# A nanobody interface with an ASCH domain-containing protein

The target was an ASCH domain-containing protein from Eubacteriales.

Target sequence: MLHEMRLKPDPFEGIEAGKKKIEFRLWDEKRRLIKPGDKILFTNTDTGQNILTYVVDIHKADSFVQLKEVLVKKNLIEENDFEPSTMLKYYSSEEEKEYGVVGVEIALLSD

Starting nanobody, numbered sequentially along the chain: QVQLVESGGGLVQPGRSLRLSCAASGYALRKYLIAWYRQAPGKQRELVASILNKSLIEYADSVKGRFTISRDNGKNTVYLQMNSLKPEDTAVYYCNVGVGFYWGQGTQVTVSS

Computed backbone of the complex, before any changes:
């Protein structure tokens, strides 16, 4: 299945460079459709550029703080790769509690 | 500054072919999903074909086997080869770059005896 997502330039460039391997979102109705082996088309919100990725795995947790702890223990991210408080720019604490959270593990699908 | 030029439309008889071109200056098309849409009078704009790379090429069911989308990165151009044209293919064809980010002005394709 192909999913479409938008990203601001910094995280988009992180995927392009092979540095960003986890995309963080709420585990909402749209994200609950994403499964390992699916594709995600990302669009850069400033330039309109696109990157195609595939879903390696899905990592769920009750909060971004817990998700970070799990991913660091799995050596999928480092402590400085993700600051959970930054997600308050996009999601409220109430939404986080209602839906739970997800780290979508991705890899580039280039030519 | 983004500039996008569509060409290749025209009036043709059923069964004939046309090749549409979507050429860009000021940016590299290879970094974008490129799509052809069409809109017939009184109808909603519909996707015809899209291309990002070899892993993402899609066609509308109505054009599969007749139309081919391709790109030439050396010319910074994407093509729509339209074979076996039918009157039902009559529409204005639009090039779209970046999932709605840039649109061409459209080129008319008319298939009529």
């Amino acid at each position: 299945m192909l999913h479409e997502m938008r990203l601001k330039p910094d995280p988009f460039e992180g995927i392009e460079a092979g540095k960003k391997k986890i995309e963080f979102r709420l585990w909402d109705e749209k994200r609950r459709l994403i499964k390992p082996g699916d594709k995600i088309l990302f669009t850069n919100t400033d330039t309109g550029q696109n990157i195609l990725t595939y879903v390696v795995d899905i990592h769920k947790a009750d909060s971004f703080v817990q998700l970070k702890e799990v991913l660091v223990k799995k050596n999928l991210i480092e402590e400085n790769d993700f600051e959970p408080s930054t997600m308050l720019k996009y999601y409220s604490s109430e939404e986080e509690k209602e839906y739970g959270v997800v780290g979508v593990e991705i890899a580039l699908l280039s030519d | 500054q983004v500039q996008l030029v569509e060409s290749g439309g025209g009036l043709v008889q059923p069964g004939r072919s046309l090749r549409l071109s979507c050429a860009a200056s000021g940016y590299a098309l290879r970094k974008y999903l490129i799509a052809w849409y069409r809109q017939a009078p009184g109808k909603q704009r519909e996707l015809v074909a899209s291309i990002l790379n070899k892993s993402l090429i899609e066609y509308a069911d109505s054009v599969k086997g007749r139309f081919t989308i391709s790109r030439d990165n050396g010319k910074n151009t994407v093509y729509l080869q339209m074979n076996s044209l039918k009157p039902e293919d009559t529409a204005v064809y639009y090039c779209n770059v970046g999932v709605g980010f840039y649109w061409g002005q459209g080129t008319q394709v008319t298939v009529s005896s």

All structures and changes in binding were computed by a model, and none was measured.

## CDR2 at the target's N50–L52 strand

Round 1 made the replacement L52F in the binder's CDR2, which was predicted to be beneficial. The leucine had rested against target N50 and L52, and phenylalanine kept both contacts while also reaching target I51. Its broad, flat ring probably covered more of this strand. Although binder Y32 lost a hydrogen bond to the backbone of target T47, the variant became the working design.

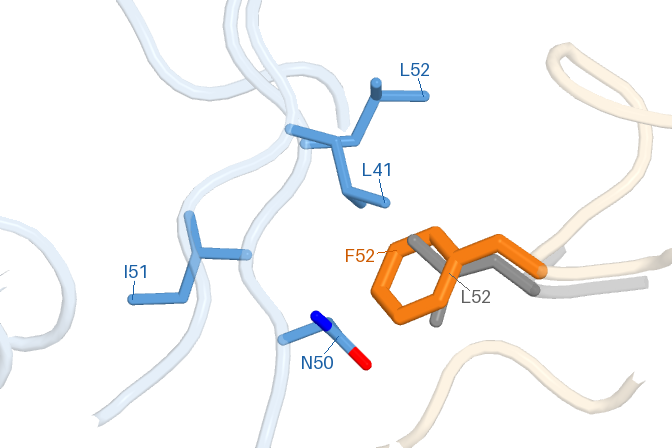
L52F, with the old side chain in gray, the new one in orange, and target L41, N50, I51 and L52 in blue. Each close-up shows one of several predicted models, with close polar atoms joined by dashes; the description keeps to bonds found in a majority of the models.

## CDR1 and CDR3 along target T45–N50

Round 2 tried Y32V+L33Q in CDR1, and the predicted effect was strongly negative. Binder Y32 had lain against target G48 and Q49, while binder L33 touched target L41 and hydrogen-bonded through its backbone to target N50. The variant could not be placed reliably on the target. Either losing the ring or putting a polar amide beside a target leucine might have been responsible.

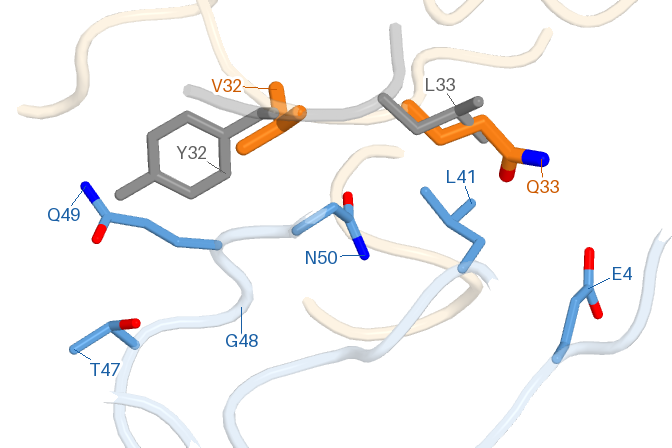
Y32V+L33Q with target E4, L41 and T47–N50.

In round 3, Y32Q+F101T was predicted to be highly deleterious. Binder F101, in CDR3, had spread across target T45–G48, next to the patch covered by binder Y32. With both rings exchanged for smaller polar groups, no dependable binding arrangement emerged. Lost packing surface was a plausible cause, though the two effects could not be separated.

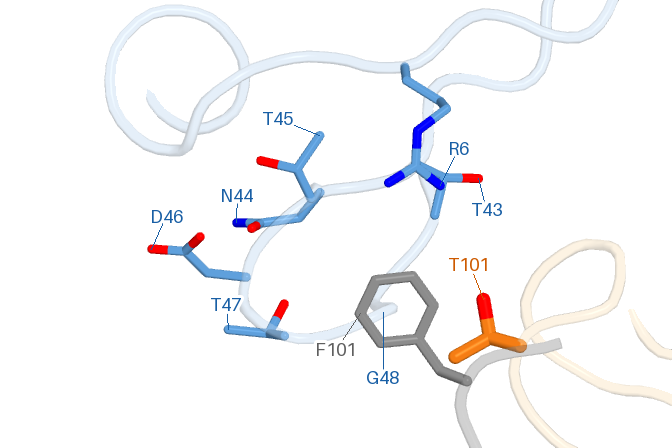
F101T with target R6 and T43–G48.

Round 4 tested K31Y alone, with a strongly negative predicted effect. Binder K31 had leaned on target Q49 and shared a main-chain hydrogen bond with target N50, whereas the variant's position was uncertain. Tyrosine offers the same backbone groups, so the likelier problem was a rigid ring replacing a flexible chain, or the loss of positive charge.

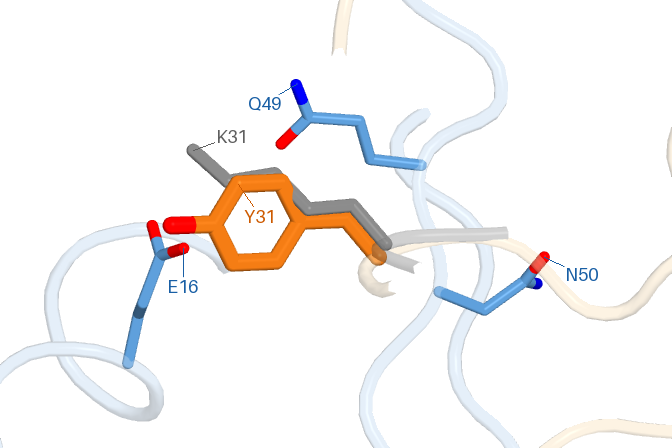
K31Y laid onto the earlier design's pose, with target E16, Q49 and N50.

## The target's leucine patch and neighboring strand

The replacements of round 5, L56H+G98S, were predicted to be severely deleterious. Binder L56 had nestled among target L2, L41 and L52, and the more polar histidine no longer reached L41. In CDR3, G98 had only grazed the target, while serine formed hydrogen bonds to target N50 and the backbone of G48. The new bonds did not rescue the pair, perhaps because histidine suited the hydrophobic patch poorly or because burying the serine hydroxyl carried its own cost.

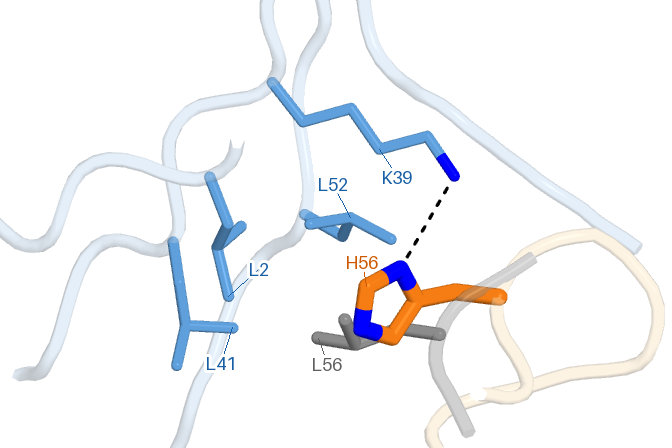
L56H with target L2, K39, L41 and L52.

Round 6 combined F52V+F101T, and the predicted effect was again strongly negative. One binder ring had covered target N50–L52 and the other target T45–G48. Without them, the model found no convincing complex. Short, branched side chains presumably could not span the same surfaces.

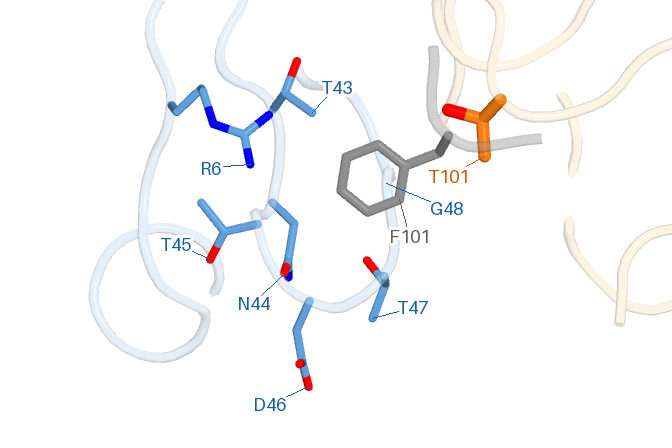
F101T beside target R6 and the T43–G48 segment.

Round 7 brought K31T+Y32W, predicted to be highly deleterious. The original binder residues had together contacted target G48, Q49 and N50, but the variant was too uncertainly placed for its contacts to be read. Keeping an aromatic ring at position 32 was thus not enough when K31 also changed.

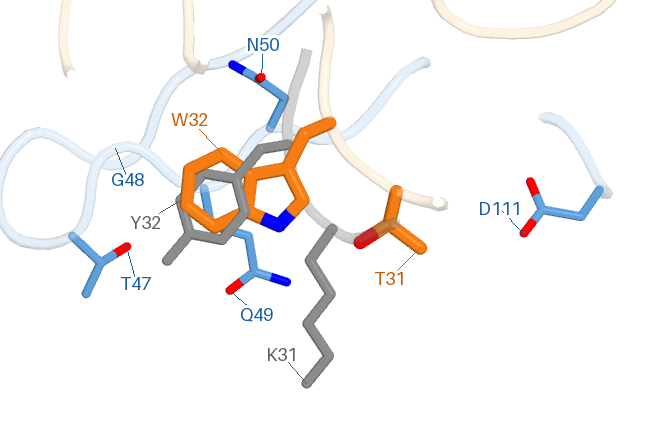
K31T+Y32W with target T47–N50 and D111.

For F52L+V99G, in round 8, the predicted effect was negative. Restoring leucine gave up the contact with target I51, and binder Y32 regained its bond to the target T47 backbone, reversing the changes of round 1. Glycine removed the faint contacts of binder V99 with target E4, L41, T43 and N50, and binder L33 also parted from target L41. The result fitted a preference for phenylalanine at position 52, leaving the contribution of V99G unknown.

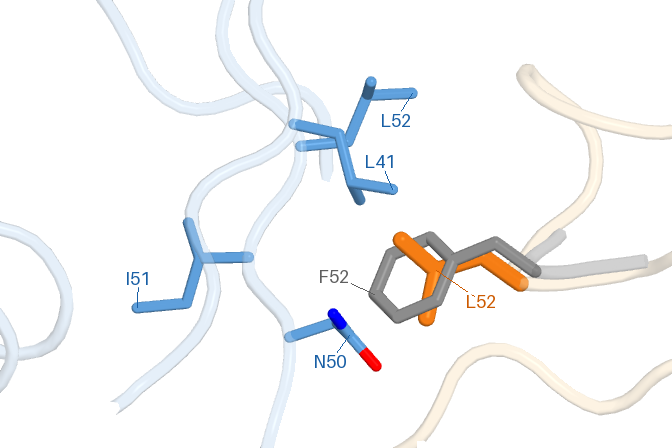
F52L with target L41 and N50–L52.

## The target's C-terminal tail and central strands

Round 9 paired K54L+V99G and was predicted to be deleterious. Binder K54 had lain against target D111 and hydrogen-bonded to it through the backbone. Neither new residue held a steady contact, although binder F52 gained one with target L41. The cost may have come from a nonpolar leucine near the acidic tail, or from a glycine that left a gap or loosened CDR3.

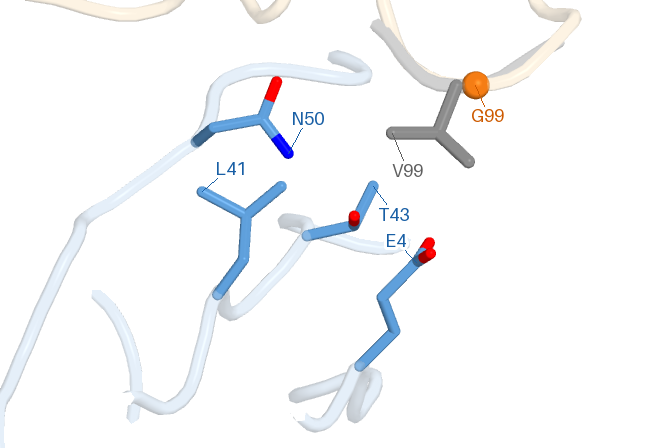
V99G with target E4, L41, T43 and N50.

In round 10, N53I+K54A was predicted to be neutral. Binder N53 had touched only target D111, while isoleucine also reached target L52 and S110. Alanine kept the backbone bond to D111 but lost the lysine's packing. Elsewhere, binder Y32 bonded to the target T47 backbone and binder F52 met target L41. Gains and losses may have cancelled, and the working design was unchanged.

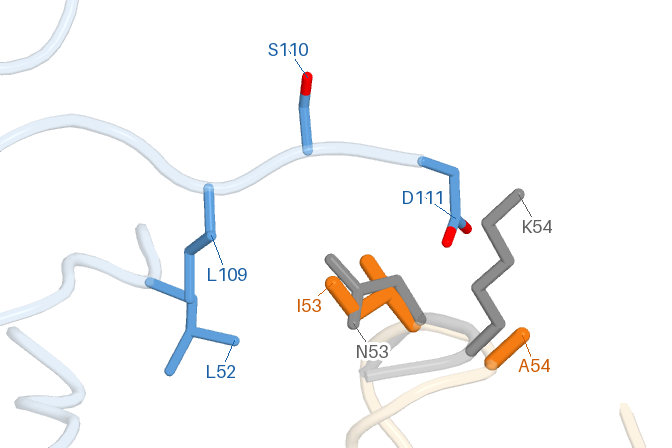
N53I+K54A with target L52, L109, S110 and D111.

The predicted effect of Y32S+F52T, in round 11, was strongly negative. The two binder rings had lined the target strand from G48 to L52, and small hydroxyl-bearing residues left no trustworthy bound arrangement. The earlier results at position 52 made the loss of phenylalanine a reasonable suspect, but the pair did not isolate it.

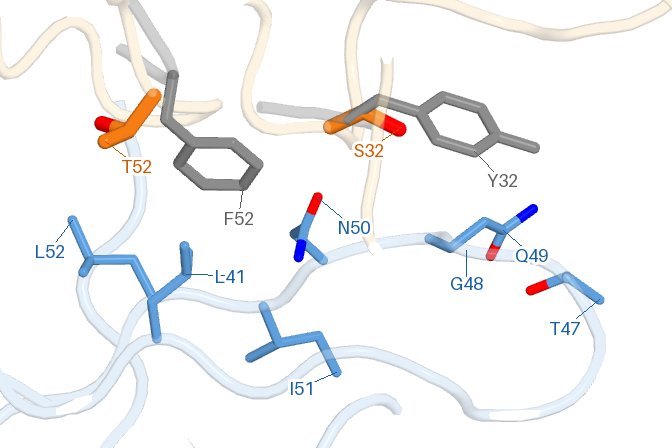
Y32S+F52T laid onto the earlier design's pose, with target L41 and T47–L52.

Round 12 made the single replacement K54R, which was predicted to be neutral and was not kept. Arginine preserved the charge but only brushed target D111, without the lysine's packing or backbone bond. Those contacts therefore seemed to matter little, suggesting that their loss alone did not explain round 9.

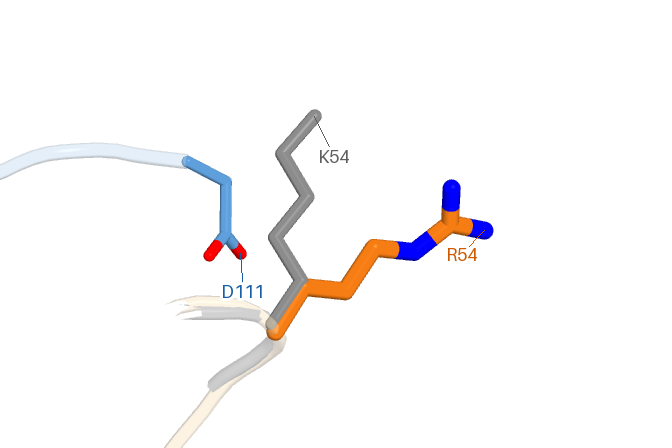
K54R with target D111.

## The target's T45–T47 loop and L109–D111 tail

Round 13 altered CDR3 with G98D+F101H, predicted to be severely deleterious. Binder G98 had sat lightly against target T43, G48 and N50, with binder F101 covering the adjoining loop. No reliable complex was obtained for the variant. Aspartate may have forced a charge into a tight space, and histidine offered a smaller, more polar ring.

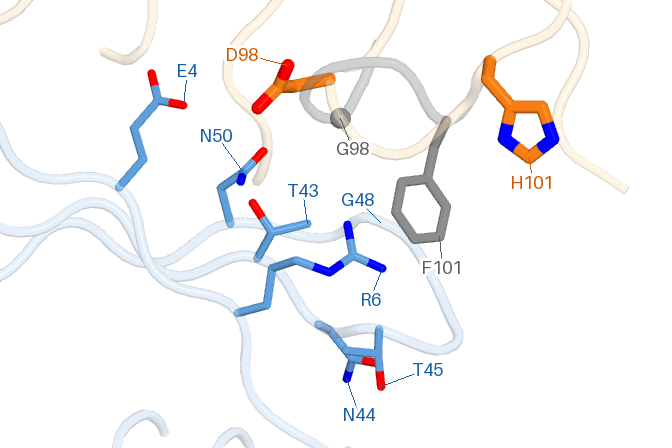
G98D+F101H laid onto the earlier design's pose, with target E4, R6, T43–T45, G48 and N50.

Round 14 introduced A28D+N53S, and the predicted effect was positive. Binder position 28 made no lasting target contact as either residue. At position 53, serine traded the asparagine's packing against target D111 for glancing contacts with target L52 and D111, while binder F52 picked up target L41. That last contact had also appeared in rounds 9 and 10 without a net gain, so the contacts did not clearly explain the result. Both replacements entered the working design.

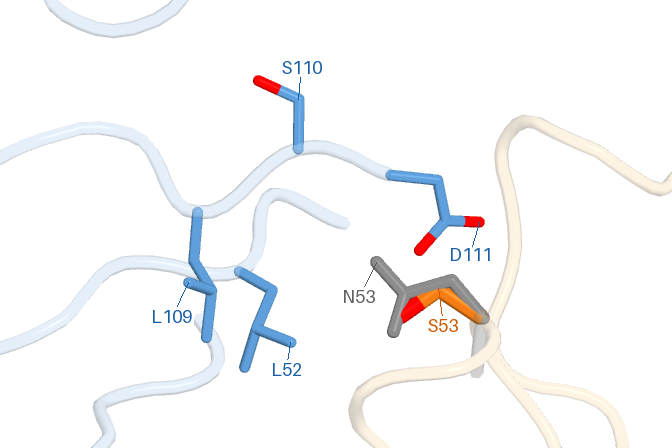
N53S with target L52 and L109–D111.

In round 15, S53A+F101T was predicted to be deleterious. Alanine settled against target D111, but threonine touched only target G48, where the ring had also covered T43, T45 and T47. Binder L56 lost target L41 as well. The shrunken CDR3 footprint was the likeliest cause, consistent with the other pairs that removed F101.

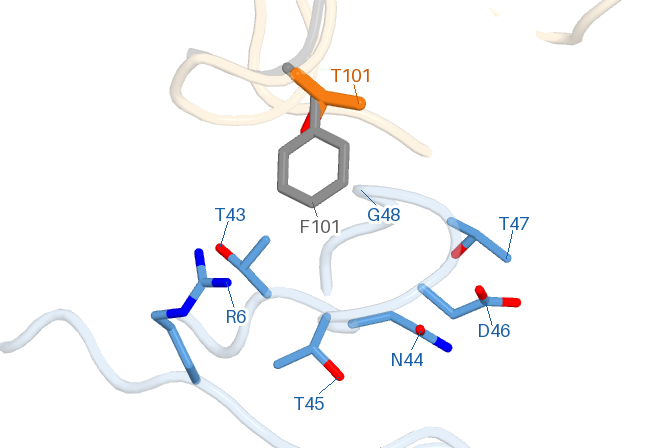
F101T shown with target R6 and residues T43–G48.

## CDR1 and CDR2 across the target's strands

Round 16 tried I34V+S55Q, a pair predicted to be beneficial. Neither residue at binder position 34 engaged the target steadily. Glutamine at 55, like serine, rested against target L109 and made a backbone hydrogen bond to target K39. These unchanged contacts offered no explanation for the gain. Both replacements were carried forward.

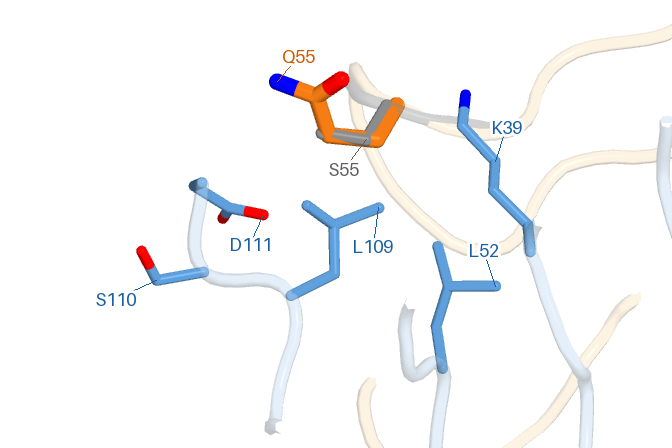
S55Q with target K39, L52 and L109–D111.

For Y32G+E58M, in round 17, the predicted effect was positive. Glycine gave up the tyrosine's packing against target G48 and Q49 and only skimmed N50, but binder Y27 now lay against target G48 and hydrogen-bonded to its backbone. The space or flexibility of glycine may have let CDR1 rearrange. At binder position 58, methionine packed against target L2, which the charged glutamate had scarcely reached, plausibly a better match for a leucine. Binder L56 lost target L41. Neither replacement could be credited alone, and both joined the working design.

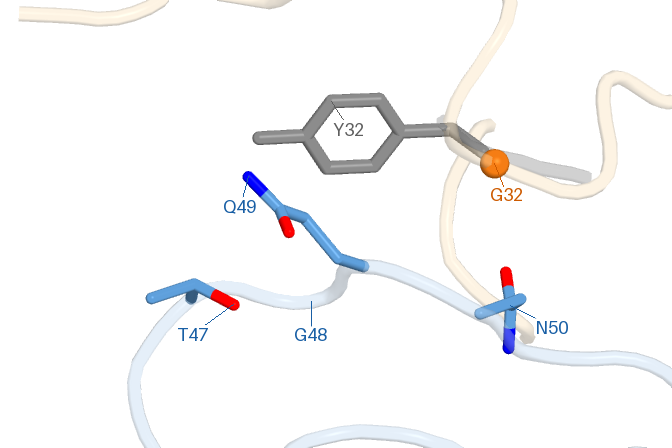
Y32G with target T47, G48, Q49 and N50.

Round 18 tested F52M, which was predicted to be deleterious. Binder F52 had contacted target L41, N50, I51 and L52, whereas methionine retained only L41 and N50. Hydrophobicity alone apparently did not suffice, since methionine, like leucine, covered less of the strand than the ring did.

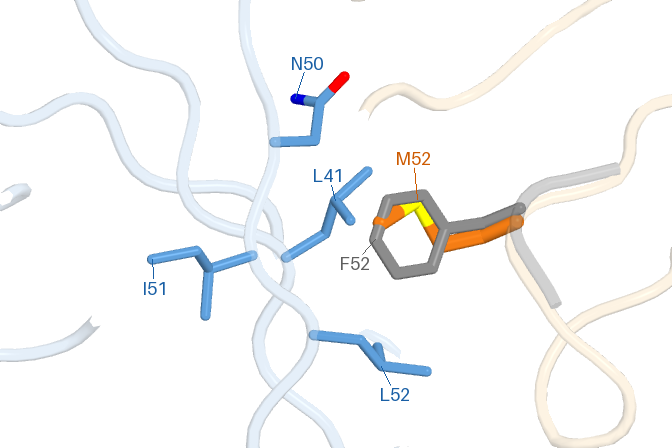
F52M with target L41, N50, I51 and L52.

## The interface as a whole

The best design was the working design from round 17, carrying A28D+Y32G+I34V+L52F+N53S+S55Q+E58M. Relative to the start, the combined predicted effect was strongly positive, and the interface was modelled with confidence.

Final sequence: QVQLVESGGGLVQPGRSLRLSCAASGYDLRKGLVAWYRQAPGKQRELVASIFSKQLIMYADSVKGRFTISRDNGKNTVYLQMNSLKPEDTAVYYCNVGVGFYWGQGTQVTVSS

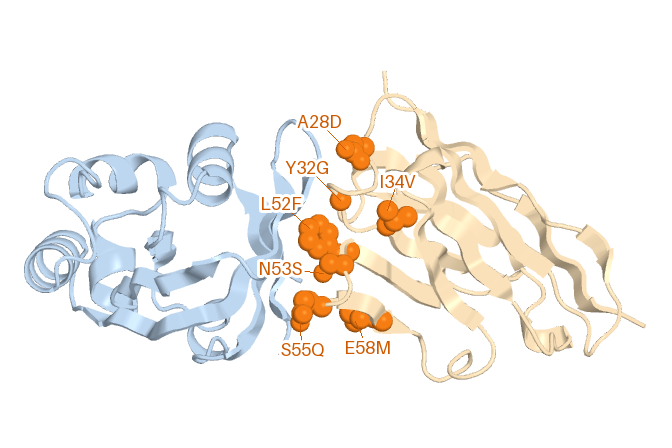
The whole final complex, with the target in pale blue, the binder in pale orange, and side chains that differ from the start as orange spheres.

The predictions favored a binder that laid nonpolar side chains across the target's strands. The clearest preference was for phenylalanine at binder position 52, over target L41 and N50–L52, where it outperformed both leucine and methionine in single replacements. Around it, binder L33 met target L41, binder L56 met target L2 and L52, and binder M58 met target L2. A second phenylalanine, at binder position 101, covered target T43 and T45–G48. Every variant lacking it fared worse, although each carried another replacement too.

The favored polar contacts relied largely on backbone groups. Binder K31 and L33 bonded to target N50, binder Y27 to target G48, binder Q55 to target K39, and binder S53 and K54 to target D111. Positions 53 and 54 tolerated several side chains. Position 32 did not require a ring, but the only alternative favored was glycine, introduced alongside M58 and with Y27 taking over at target G48.

The predictions argued against smaller or more polar residues at binder positions 52 and 101, and against tyrosine in place of K31. With less certainty, because the evidence came from pairs, they also disfavored polar replacements for L33 and L56, adding a side chain at G98, and removing that of V99.